Interviewer: Which surface does the binder cover on our target, a bacterial putative translation initiation inhibitor of the yjgF family?

Designer: A mostly helical face and an adjoining loop, where charged side chains surround hydrophobic ones. Every structure and binding outcome here comes from computation, and none from measurement.

Interviewer: The target sequence is MAPKQVIKTSNAPDPVGPYNQAIKAGDFIYCSGQIAIDPAVNEITCLGDIEKETFQVLKNLAEVLKAGGAKIDDVIKTTIYLTDLSNFQIVNKVYSDFFNIENPPARACVEVSSLPKGVLVEIDCIAFLD

The starting antibody Fv is VH: QVQLVQSGAEVKKPGSSVKVSCKASGGTFSNYSFSWVRQAPGQGLEWMGGIIPRLGTTNYAQKFQGRVTITADESTSTAYMELSSLRSEDTAVYYCARGSLYSLSRFDIWGQGTMVTVSS VL: DIQMTQSPSTLSASVGDRVTITCRASRDIDFFLAWYQQKPGKAPKLLIYLTMFLQSGVPSRFSGSGSGTEFTLTISSLQPDDFATYYCQQTPNYTDLTFGGGTKVEIK

Folding the sequences together gives this model.
């Protein structure tokens, strides 16, 4: 097994606990879940606005992927965590524009009791570097 | 390779109709939306309407409501735009454009364009 | 209806220049804004979607920014291939999807 490589960028939120923004192992990049922290100010500036939270989450994931040498088109799996599944269609509007490509990733979407810092959405992903 | 190939140029008389086809290849037709955008000579881009086949929805720009009909045939991977009651100001290049699955946005693939000339 | 106002309508620039094009929406469109490049006789080409994300194959000298009602497209160092007309397009409302009037970038 190839050694794991830590992926790190200041263009995405710093980890606030015992995790990395992403780990690269072989041809795969495993991204930690992102919430809508704005890395420029290290705060959530859009708390409770599901469209803006989703946009910031995807922006943070894109920066982590870029730091790992991946493009959005390299994402093969996503998981969407929502505190309220009634928000799914709104999230899906932003998500479908972001992942509008030939081979969109496999996806799960689940409802959870709560998310860190009271956010409405969290997304993680896995990318494959061909 | 993903491509949108449109039907050929047309010359039409005022009051008639035109139907332009847009055949998609190299992708899964049902995973996308399709829009029609026109451009009169020397002018900017004008969205006419679009279809999201998977949702069964069609949306039209207010300017064209009642004159434009947009359809799709999934079995042939072809989108269609029909514009009726043609006027000289409808002379333009008509483009089809592929958009995202759940919205009429992010037009990442465009057809080559179809010139429609309306002259008396 | 959401009106998109682009400025300038024409700009002259030299290879190597930093070029900025502005697009203003008549109401808040959040981040649902795309940029297209069009050369004479060709179909438009998508550059940027959701305000700031580069379409695959678009050079990194292109960038987008903004939110709400004011958006910019920036070319950090203009290249010969970049002389074209640029259009913004708002996308948040399927029944009111509109393009800006265009910005022609010409060689100085």
């Amino acid at each position: 097994m190839a050694p794991k490589q830590v992926i790190k960028t200041s263009n995405a939120p710093d980890p606030v606990g015992p995790y990395n923004q992403a780990i690269k192992a072989g041809d795969f990049i495993y991204c930690s879940g992102q919430i809508a922290i704005d890395p420029a100010v290290n705060e959530i500036t859009c708390l409770g606005d599901i469209e803006k939270e989703t946009f910031q989450v995807l922006k943070n994931l894109a920066e982590v992927l870029k730091a790992g040498g991946a493009k959005i088109d390299d994402v093969i799996k996503t998981t969407i965590y929502l505190t309220d599944l009634s928000n799914f269609q709104i999230v899906n509007k932003v998500y479908s524009d972001f992942f509008n490509i030939e081979n969109p990733p496999a996806r799960a979407c689940v409802e959870v009791s709560s998310l860190p810092k009271g956010v409405l959405v969290e997304i993680d992903c896995i990318a494959f570097l061909d | 390779q993903v491509q949108l190939v449109q039907s050929g140029a047309e010359v039409k008389k005022p009051g008639s109709s035109v139907k332009v086809s847009c055949k998609a290849s190299g992708g899964t037709f049902s995973n996308y939306s399709f829009s029609w955008v026109r451009q009169a000579p020397g002018q900017g881009l004008e969205w006419m309407g679009g279809i999201i086949p998977r949702l069964g929805t069609t949306n039209y720009a207010q300017k064209f409501q009642g004159r434009v009909t947009i359809t799709a045939d999934e079995s042939t991977s072809t989108a269609y735009m029909e514009l009726s009651s043609l006027r000289s100001e409808d002379t333009a290049v008509y483009y089809c454009a592929r958009g995202s699955l759940y919205s009429l946005s992010r037009f990442d693939i465009w057809g080559q364009g179809t010139m429609v000339t309306v002259s008396s | 209806d959401i009106q998109m106002t682009q400025s300038p309508s024409t700009l002259s620039a030299s290879v190597g220049d930093r070029v900025t094009i502005t697009c203003r929406a008549s109401r808040d469109i959040d981040f649902f804004l795309a940029w297209y490049q069009q050369k004479p006789g060709k179909a438009p080409k998508l550059l940027i979607y959701l305000t700031m994300f580069l379409q695959s194959g678009v050079p990194s000298r292109f960038s987008g920014s903004g939110s709400g009602t004011e958006f910019t497209l920036t070319i950090s160092s203009l290249q010969p291939d970049d002389f074209a007309t640029y259009y913004c397009q708002q996308t948040p409302n399927y029944t009111d999807l509109t393009f800006g009037g265009g910005t022609k970038v010409e060689i100085k």

Numbering runs sequentially along each chain, and each mutant is compared with the parent, the best design so far. Does heavy-chain p.Arg98Asn weaken or strengthen the association?

Designer: This CDR-H3 arginine forms a salt bridge with target Glu102. The mutation is predicted to weaken binding, so the parent stays. Asparagine, short and neutral, finds no lasting contact, and heavy-chain Ser100 and Arg106 each lose a hydrogen bond. The salt bridge may help position the whole loop.

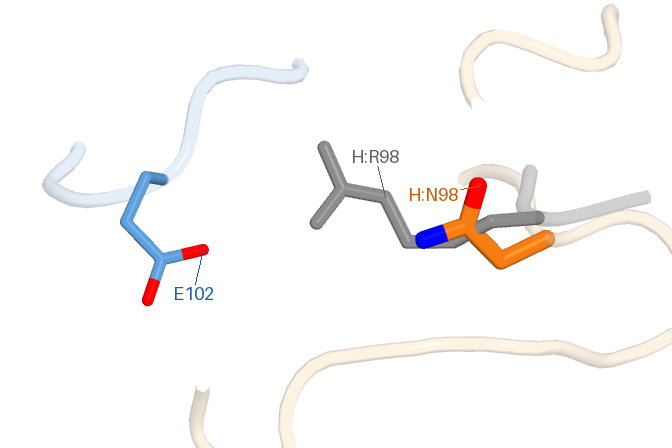
Heavy-chain p.Arg98Asn near target Glu102, with the old side chain gray, the new one orange and target residues blue. These views use one predicted model apiece and draw its polar contacts as dashes; the text follows the consensus of the predictions, so the two can differ.

Interviewer: What does heavy-chain p.Tyr32Asp + p.Ser100Tyr + p.Tyr102His do to the strength of the complex?

Designer: Tyr32 hydrogen-bonds to target Glu102, Ser100 to target Asp97, and Tyr102 rests against target Asn92 and Ser96. The mutant is predicted to bind far more weakly and is dropped. It cannot be placed reliably on the target, and with three simultaneous mutations, none can be singled out.

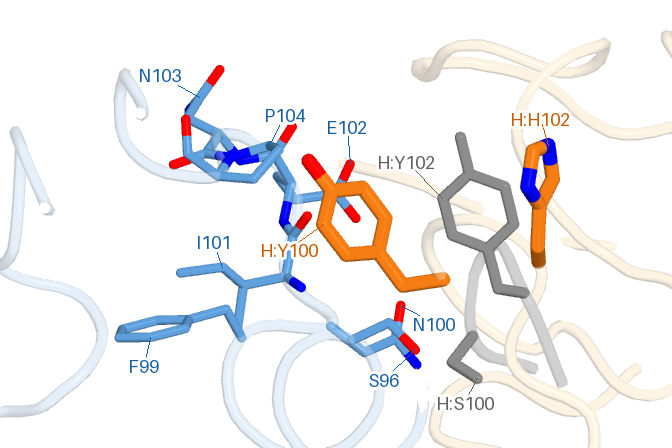
Heavy-chain p.Ser100Tyr + p.Tyr102His, overlaid on the parent's pose, near target Ser96, Asn100 and Glu102.

Interviewer: Briefly, what is the expected effect of light-chain p.Phe31Leu?

Designer: This CDR-L1 ring lies against target Glu51, Lys52, Phe55 and Val94. The mutation is expected to diminish binding greatly, and we keep phenylalanine. Again no dependable binding orientation emerges. Leucine is hydrophobic too, but probably cannot cover that patch as a broad, flat ring does.

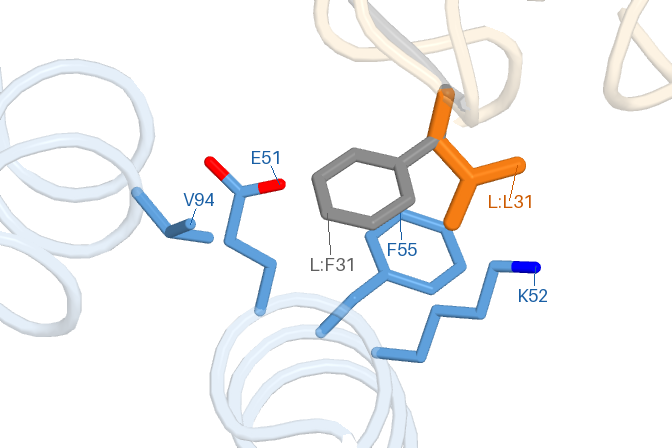
Light-chain p.Phe31Leu, overlaid on the parent's pose, beside target Glu51, Lys52, Phe55 and Val94.

Interviewer: Report the expected outcome of heavy-chain p.Tyr32Asp alone, relative to the parent.

Designer: This is the CDR-H1 tyrosine bonded to target Glu102. Binding is likely to be severely impaired, so tyrosine stays. Aspartate holds no stable contact, and heavy-chain Arg98 also loses its salt bridge to that glutamate. An acid beside an acid probably repels. This mutation could by itself account for much of the triple mutant's loss.

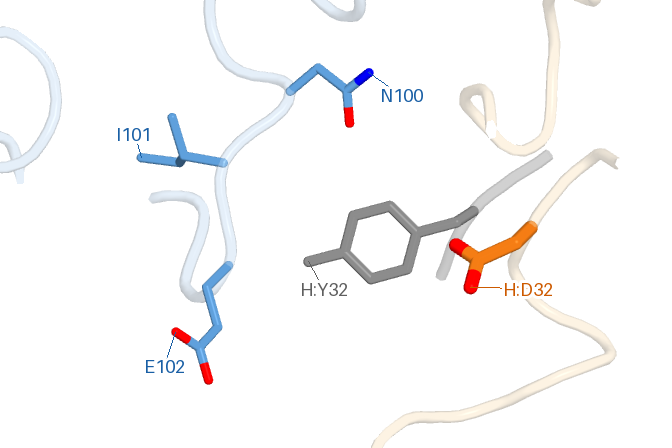
Heavy-chain p.Tyr32Asp near target Asn100, Ile101 and Glu102.

Interviewer: Does heavy-chain p.Tyr32Glu + p.Arg54Val + p.Gly99Ser strengthen or weaken the complex?

Designer: Tyr32 bonds to target Glu102, Arg54 has no regular partner, and Gly99 only grazes target Asn100. The prediction is a much weaker complex, and the parent stands. None of the new residues engages the target, and heavy-chain Ser100 loses its bond to target Asp97. A second acid at position 32 fits the repulsion idea, though the other mutations may contribute.

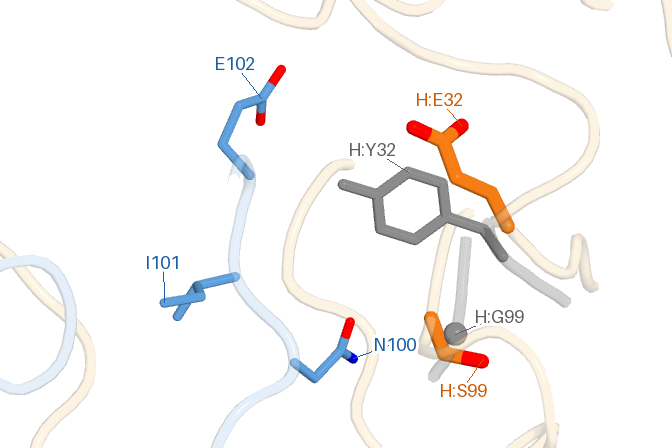
Heavy-chain p.Tyr32Glu + p.Gly99Ser near target Asn100, Ile101 and Glu102.

Interviewer: Does light-chain p.Pro92Lys weaken or strengthen the association?

Designer: This CDR-L3 proline makes a backbone hydrogen bond to target Lys93. The mutation is predicted to strengthen binding, and the mutant becomes the parent. The new lysine forms a salt bridge with target Glu51, and light-chain Tyr94 settles against target Lys93. Positive charge plausibly helps here, since that glutamate also has light-chain Asp30 close by.

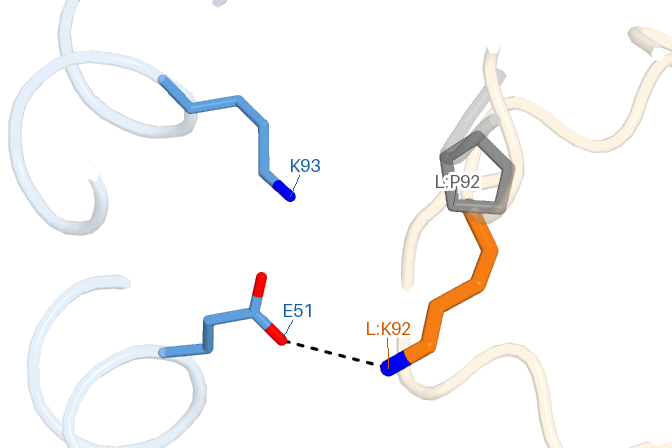
Light-chain p.Pro92Lys with target Glu51 and Lys93.

Interviewer: What does light-chain p.Asp30Gln do to the strength of the complex?

Designer: This CDR-L1 aspartate sits near the like charge of target Glu51 but forms a salt bridge with target Lys52. Nothing notable is predicted, so aspartate stays. Glutamine hydrogen-bonds to the glutamate and leans on the lysine. Relieving a repulsion and surrendering a salt bridge may roughly cancel.

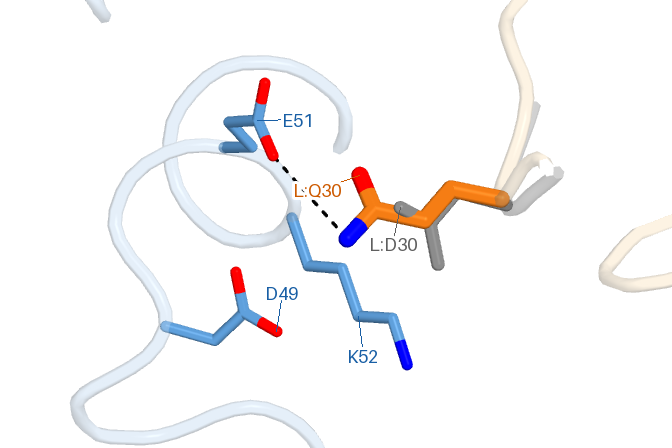
Light-chain p.Asp30Gln near target Asp49, Glu51 and Lys52.

Interviewer: In short, what should we expect from light-chain p.Tyr49Asn?

Designer: This framework tyrosine lies against target Asp97 and Phe98 and hydrogen-bonds to the latter's backbone. The mutation is expected to diminish binding and is not kept. Asparagine bonds to the backbone of target Asp97 instead, and CDR-H3 trades some contacts for others. Those replacements apparently do not make up for the ring's packing.

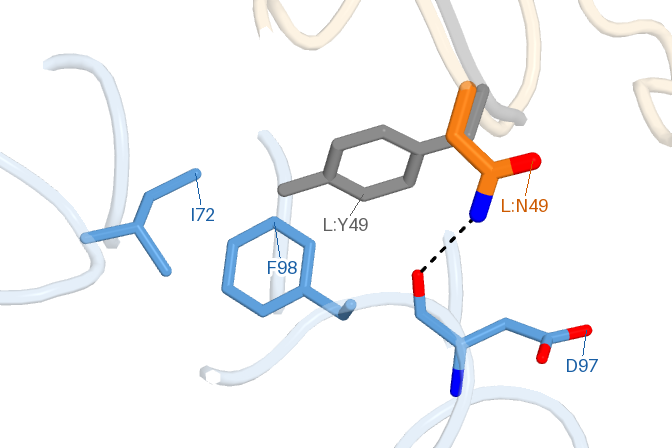
Light-chain p.Tyr49Asn near target Ile72, Asp97 and Phe98.

Interviewer: Report the expected outcome of light-chain p.Phe32Tyr against the parent.

Designer: This CDR-L1 ring contacts target Glu51, Lys93 and Val94. Binding is likely improved, making this mutant the new parent. Tyrosine preserves all three contacts and adds a hydrogen bond to target Glu51, although light-chain Lys92 loses its salt bridge there. The gain probably comes from giving the carboxylate a partner without sacrificing the ring.

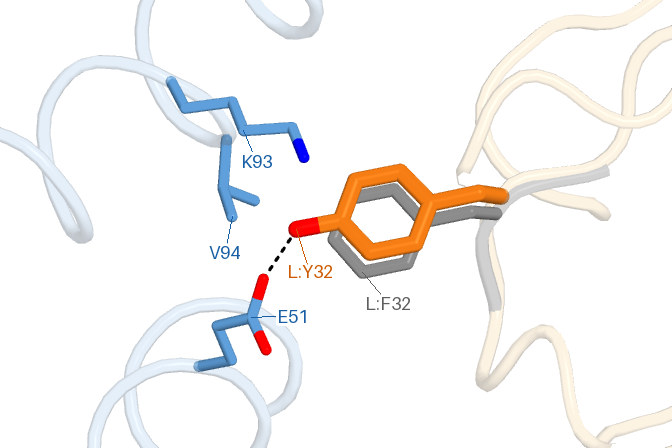
Light-chain p.Phe32Tyr against target Glu51, Lys93 and Val94.

Interviewer: Does heavy-chain p.Ser105Ala strengthen or weaken the complex?

Designer: This CDR-H3 serine hydrogen-bonds to target Asp97. The mutation is predicted to do neither, and serine remains. Alanine merely brushes the aspartate, but heavy-chain Ser100 and Ser103 still bond to it, which may make a third hydroxyl dispensable.

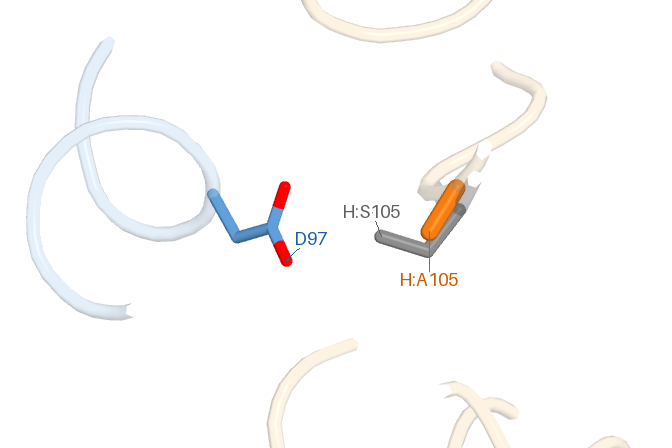
Heavy-chain p.Ser105Ala beside target Asp97.

Interviewer: Does heavy-chain p.Leu55Phe, together with light-chain p.Met52Glu + p.Tyr94Asn, weaken or strengthen the association?

Designer: Heavy-chain Leu55 has no consistent contact. Light-chain Met52, in CDR-L2, lies against target Phe55 and Lys59, and light-chain Tyr94 against target Lys93. The combination is predicted to strengthen binding, and all three mutations enter the parent.

The glutamate keeps methionine's packing and adds a salt bridge to target Lys59. The new phenylalanine stays out of contact, the asparagine only skims target Lys93, and heavy-chain Ser100 and Arg106 gain packing on target Asp97. The salt bridge is a plausible cause, but no mutant isolates it.

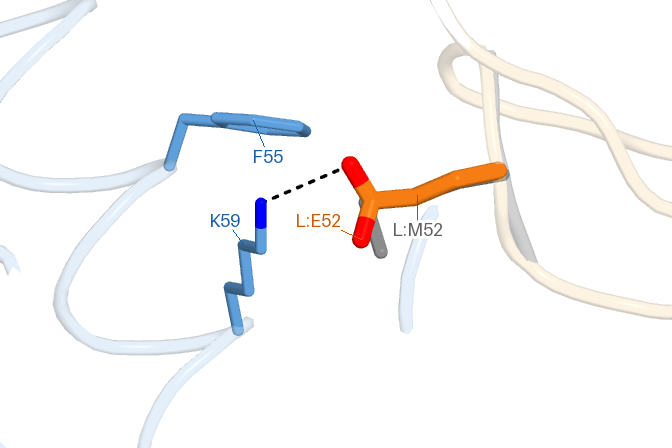
Light-chain p.Met52Glu beside target Phe55 and Lys59.

Interviewer: What does heavy-chain p.Ser103Asp do to the strength of the complex?

Designer: This is another CDR-H3 serine hydrogen-bonded to target Asp97. The mutation is predicted to weaken the complex and is discarded. The new aspartate touches target Lys93, but it puts negative charge beside Asp97, and neighbouring heavy-chain contacts shift from target Ile101 toward Asn100. Replacing a hydrogen-bond donor with a repelling charge is the likely cost.

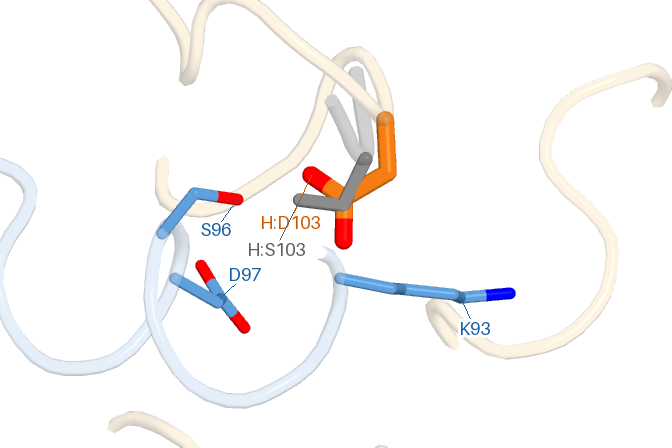
Heavy-chain p.Ser103Asp near target Lys93, Ser96 and Asp97.

Interviewer: Briefly, what is the expected effect of heavy-chain p.Ser100Tyr alone?

Designer: In this parent, the serine nestles against target Ser96, Asp97 and Ile101 and hydrogen-bonds to the aspartate. The mutation is expected to diminish binding, so serine stays. Tyrosine touches the same residues without that bond, and heavy-chain Arg106 stops packing against target Asp97 and Ile101. The ring may crowd its neighbour.

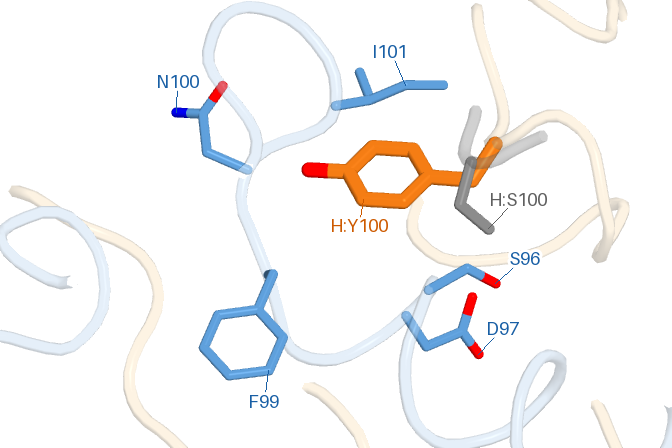
Heavy-chain p.Ser100Tyr near target Ser96, Asp97 and Ile101.

Interviewer: Report the expected outcome of light-chain p.Phe31Met relative to the parent.

Designer: The ring still spans target Glu51, Lys52, Phe55 and Val94. Binding is likely to be greatly impaired, and the parent is unchanged. Of those four, methionine reaches only Phe55, and heavy-chain Arg98 and Arg106 each lose a contact too. Taken with leucine, this suggests that the site needs the ring's shape as well as its hydrophobicity.

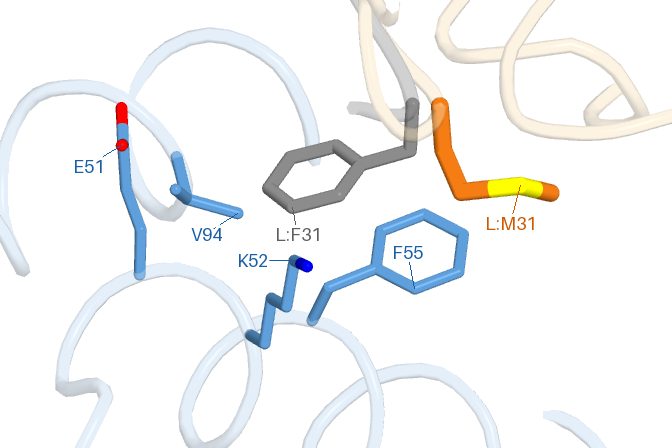
Light-chain p.Phe31Met beside target Glu51, Lys52, Phe55 and Val94.

Interviewer: Does heavy-chain p.Ser100Thr, with light-chain p.Glu52Thr + p.Asp96Pro, strengthen or weaken the complex?

Designer: Heavy-chain Ser100 bonds to target Asp97 and touches Ser96 and Ile101. Light-chain Glu52 contacts target Phe55 and pairs with Lys59, while light-chain Asp96 has no lasting partner. The combination is predicted to weaken the complex and is not adopted.

Heavy-chain Thr100 retains the hydrogen bond but shifts its packing to target Asn100. Light-chain Thr52 loses the salt bridge and hardly reaches target Phe55, and the proline remains out of contact. A new bond from light-chain Ser56 to target Asp73 apparently does not compensate. Either threonine could be responsible, and the proline cannot be excluded.

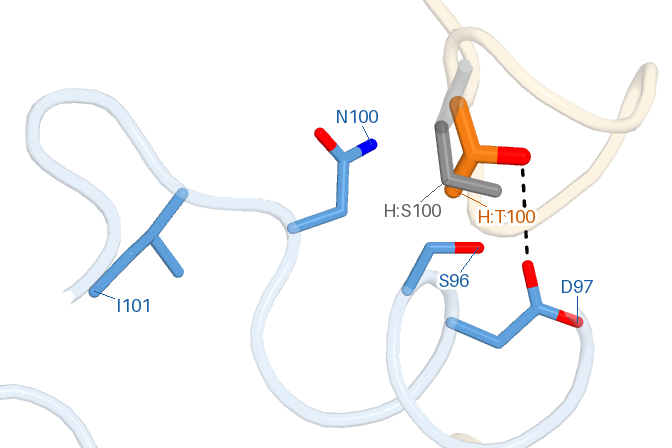
Heavy-chain p.Ser100Thr near target Ser96, Asp97, Asn100 and Ile101.

Interviewer: Which design is best overall?

Designer: The one with heavy-chain p.Leu55Phe and light-chain p.Phe32Tyr + p.Met52Glu + p.Pro92Lys + p.Tyr94Asn. It is predicted to bind far better than the starting design, with a confidently modelled interface.

Its sequence is VH: QVQLVQSGAEVKKPGSSVKVSCKASGGTFSNYSFSWVRQAPGQGLEWMGGIIPRFGTTNYAQKFQGRVTITADESTSTAYMELSSLRSEDTAVYYCARGSLYSLSRFDIWGQGTMVTVSS VL: DIQMTQSPSTLSASVGDRVTITCRASRDIDFYLAWYQQKPGKAPKLLIYLTEFLQSGVPSRFSGSGSGTEFTLTISSLQPDDFATYYCQQTKNNTDLTFGGGTKVEIK

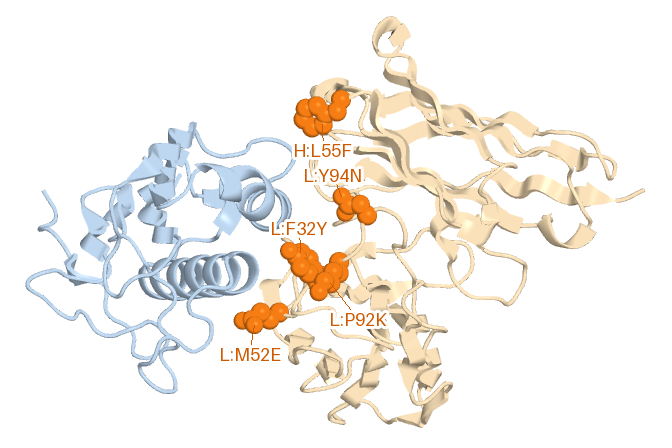
The final complex, with the target pale blue, the binder pale orange and side chains that differ from the start as orange spheres.

Interviewer: What does this target want from a binder?

Designer: On the helical face, the predictions favor aromatic rings: light-chain Phe31 across target Phe55 and Val94, and light-chain Tyr49 against target Asp97 and Phe98. Around them they favor polar partners that preserve packing, notably light-chain Tyr32 for target Glu51. Light-chain Glu52 opposite target Lys59 looks useful, though its evidence comes only from combined mutations. Lysine is favored over proline at light-chain 92, even though its salt bridge does not persist.

Toward the loop, they favor heavy-chain Tyr32 and Arg98 holding target Glu102, and small hydrogen-bond donors at heavy-chain 100 and 103 for target Asp97. Heavy-chain 105 and light-chain 30 appear more tolerant. They argue against acids facing target Asp97 or Glu102, bulk at heavy-chain 100, and giving up the rings at light-chain 31 and 49.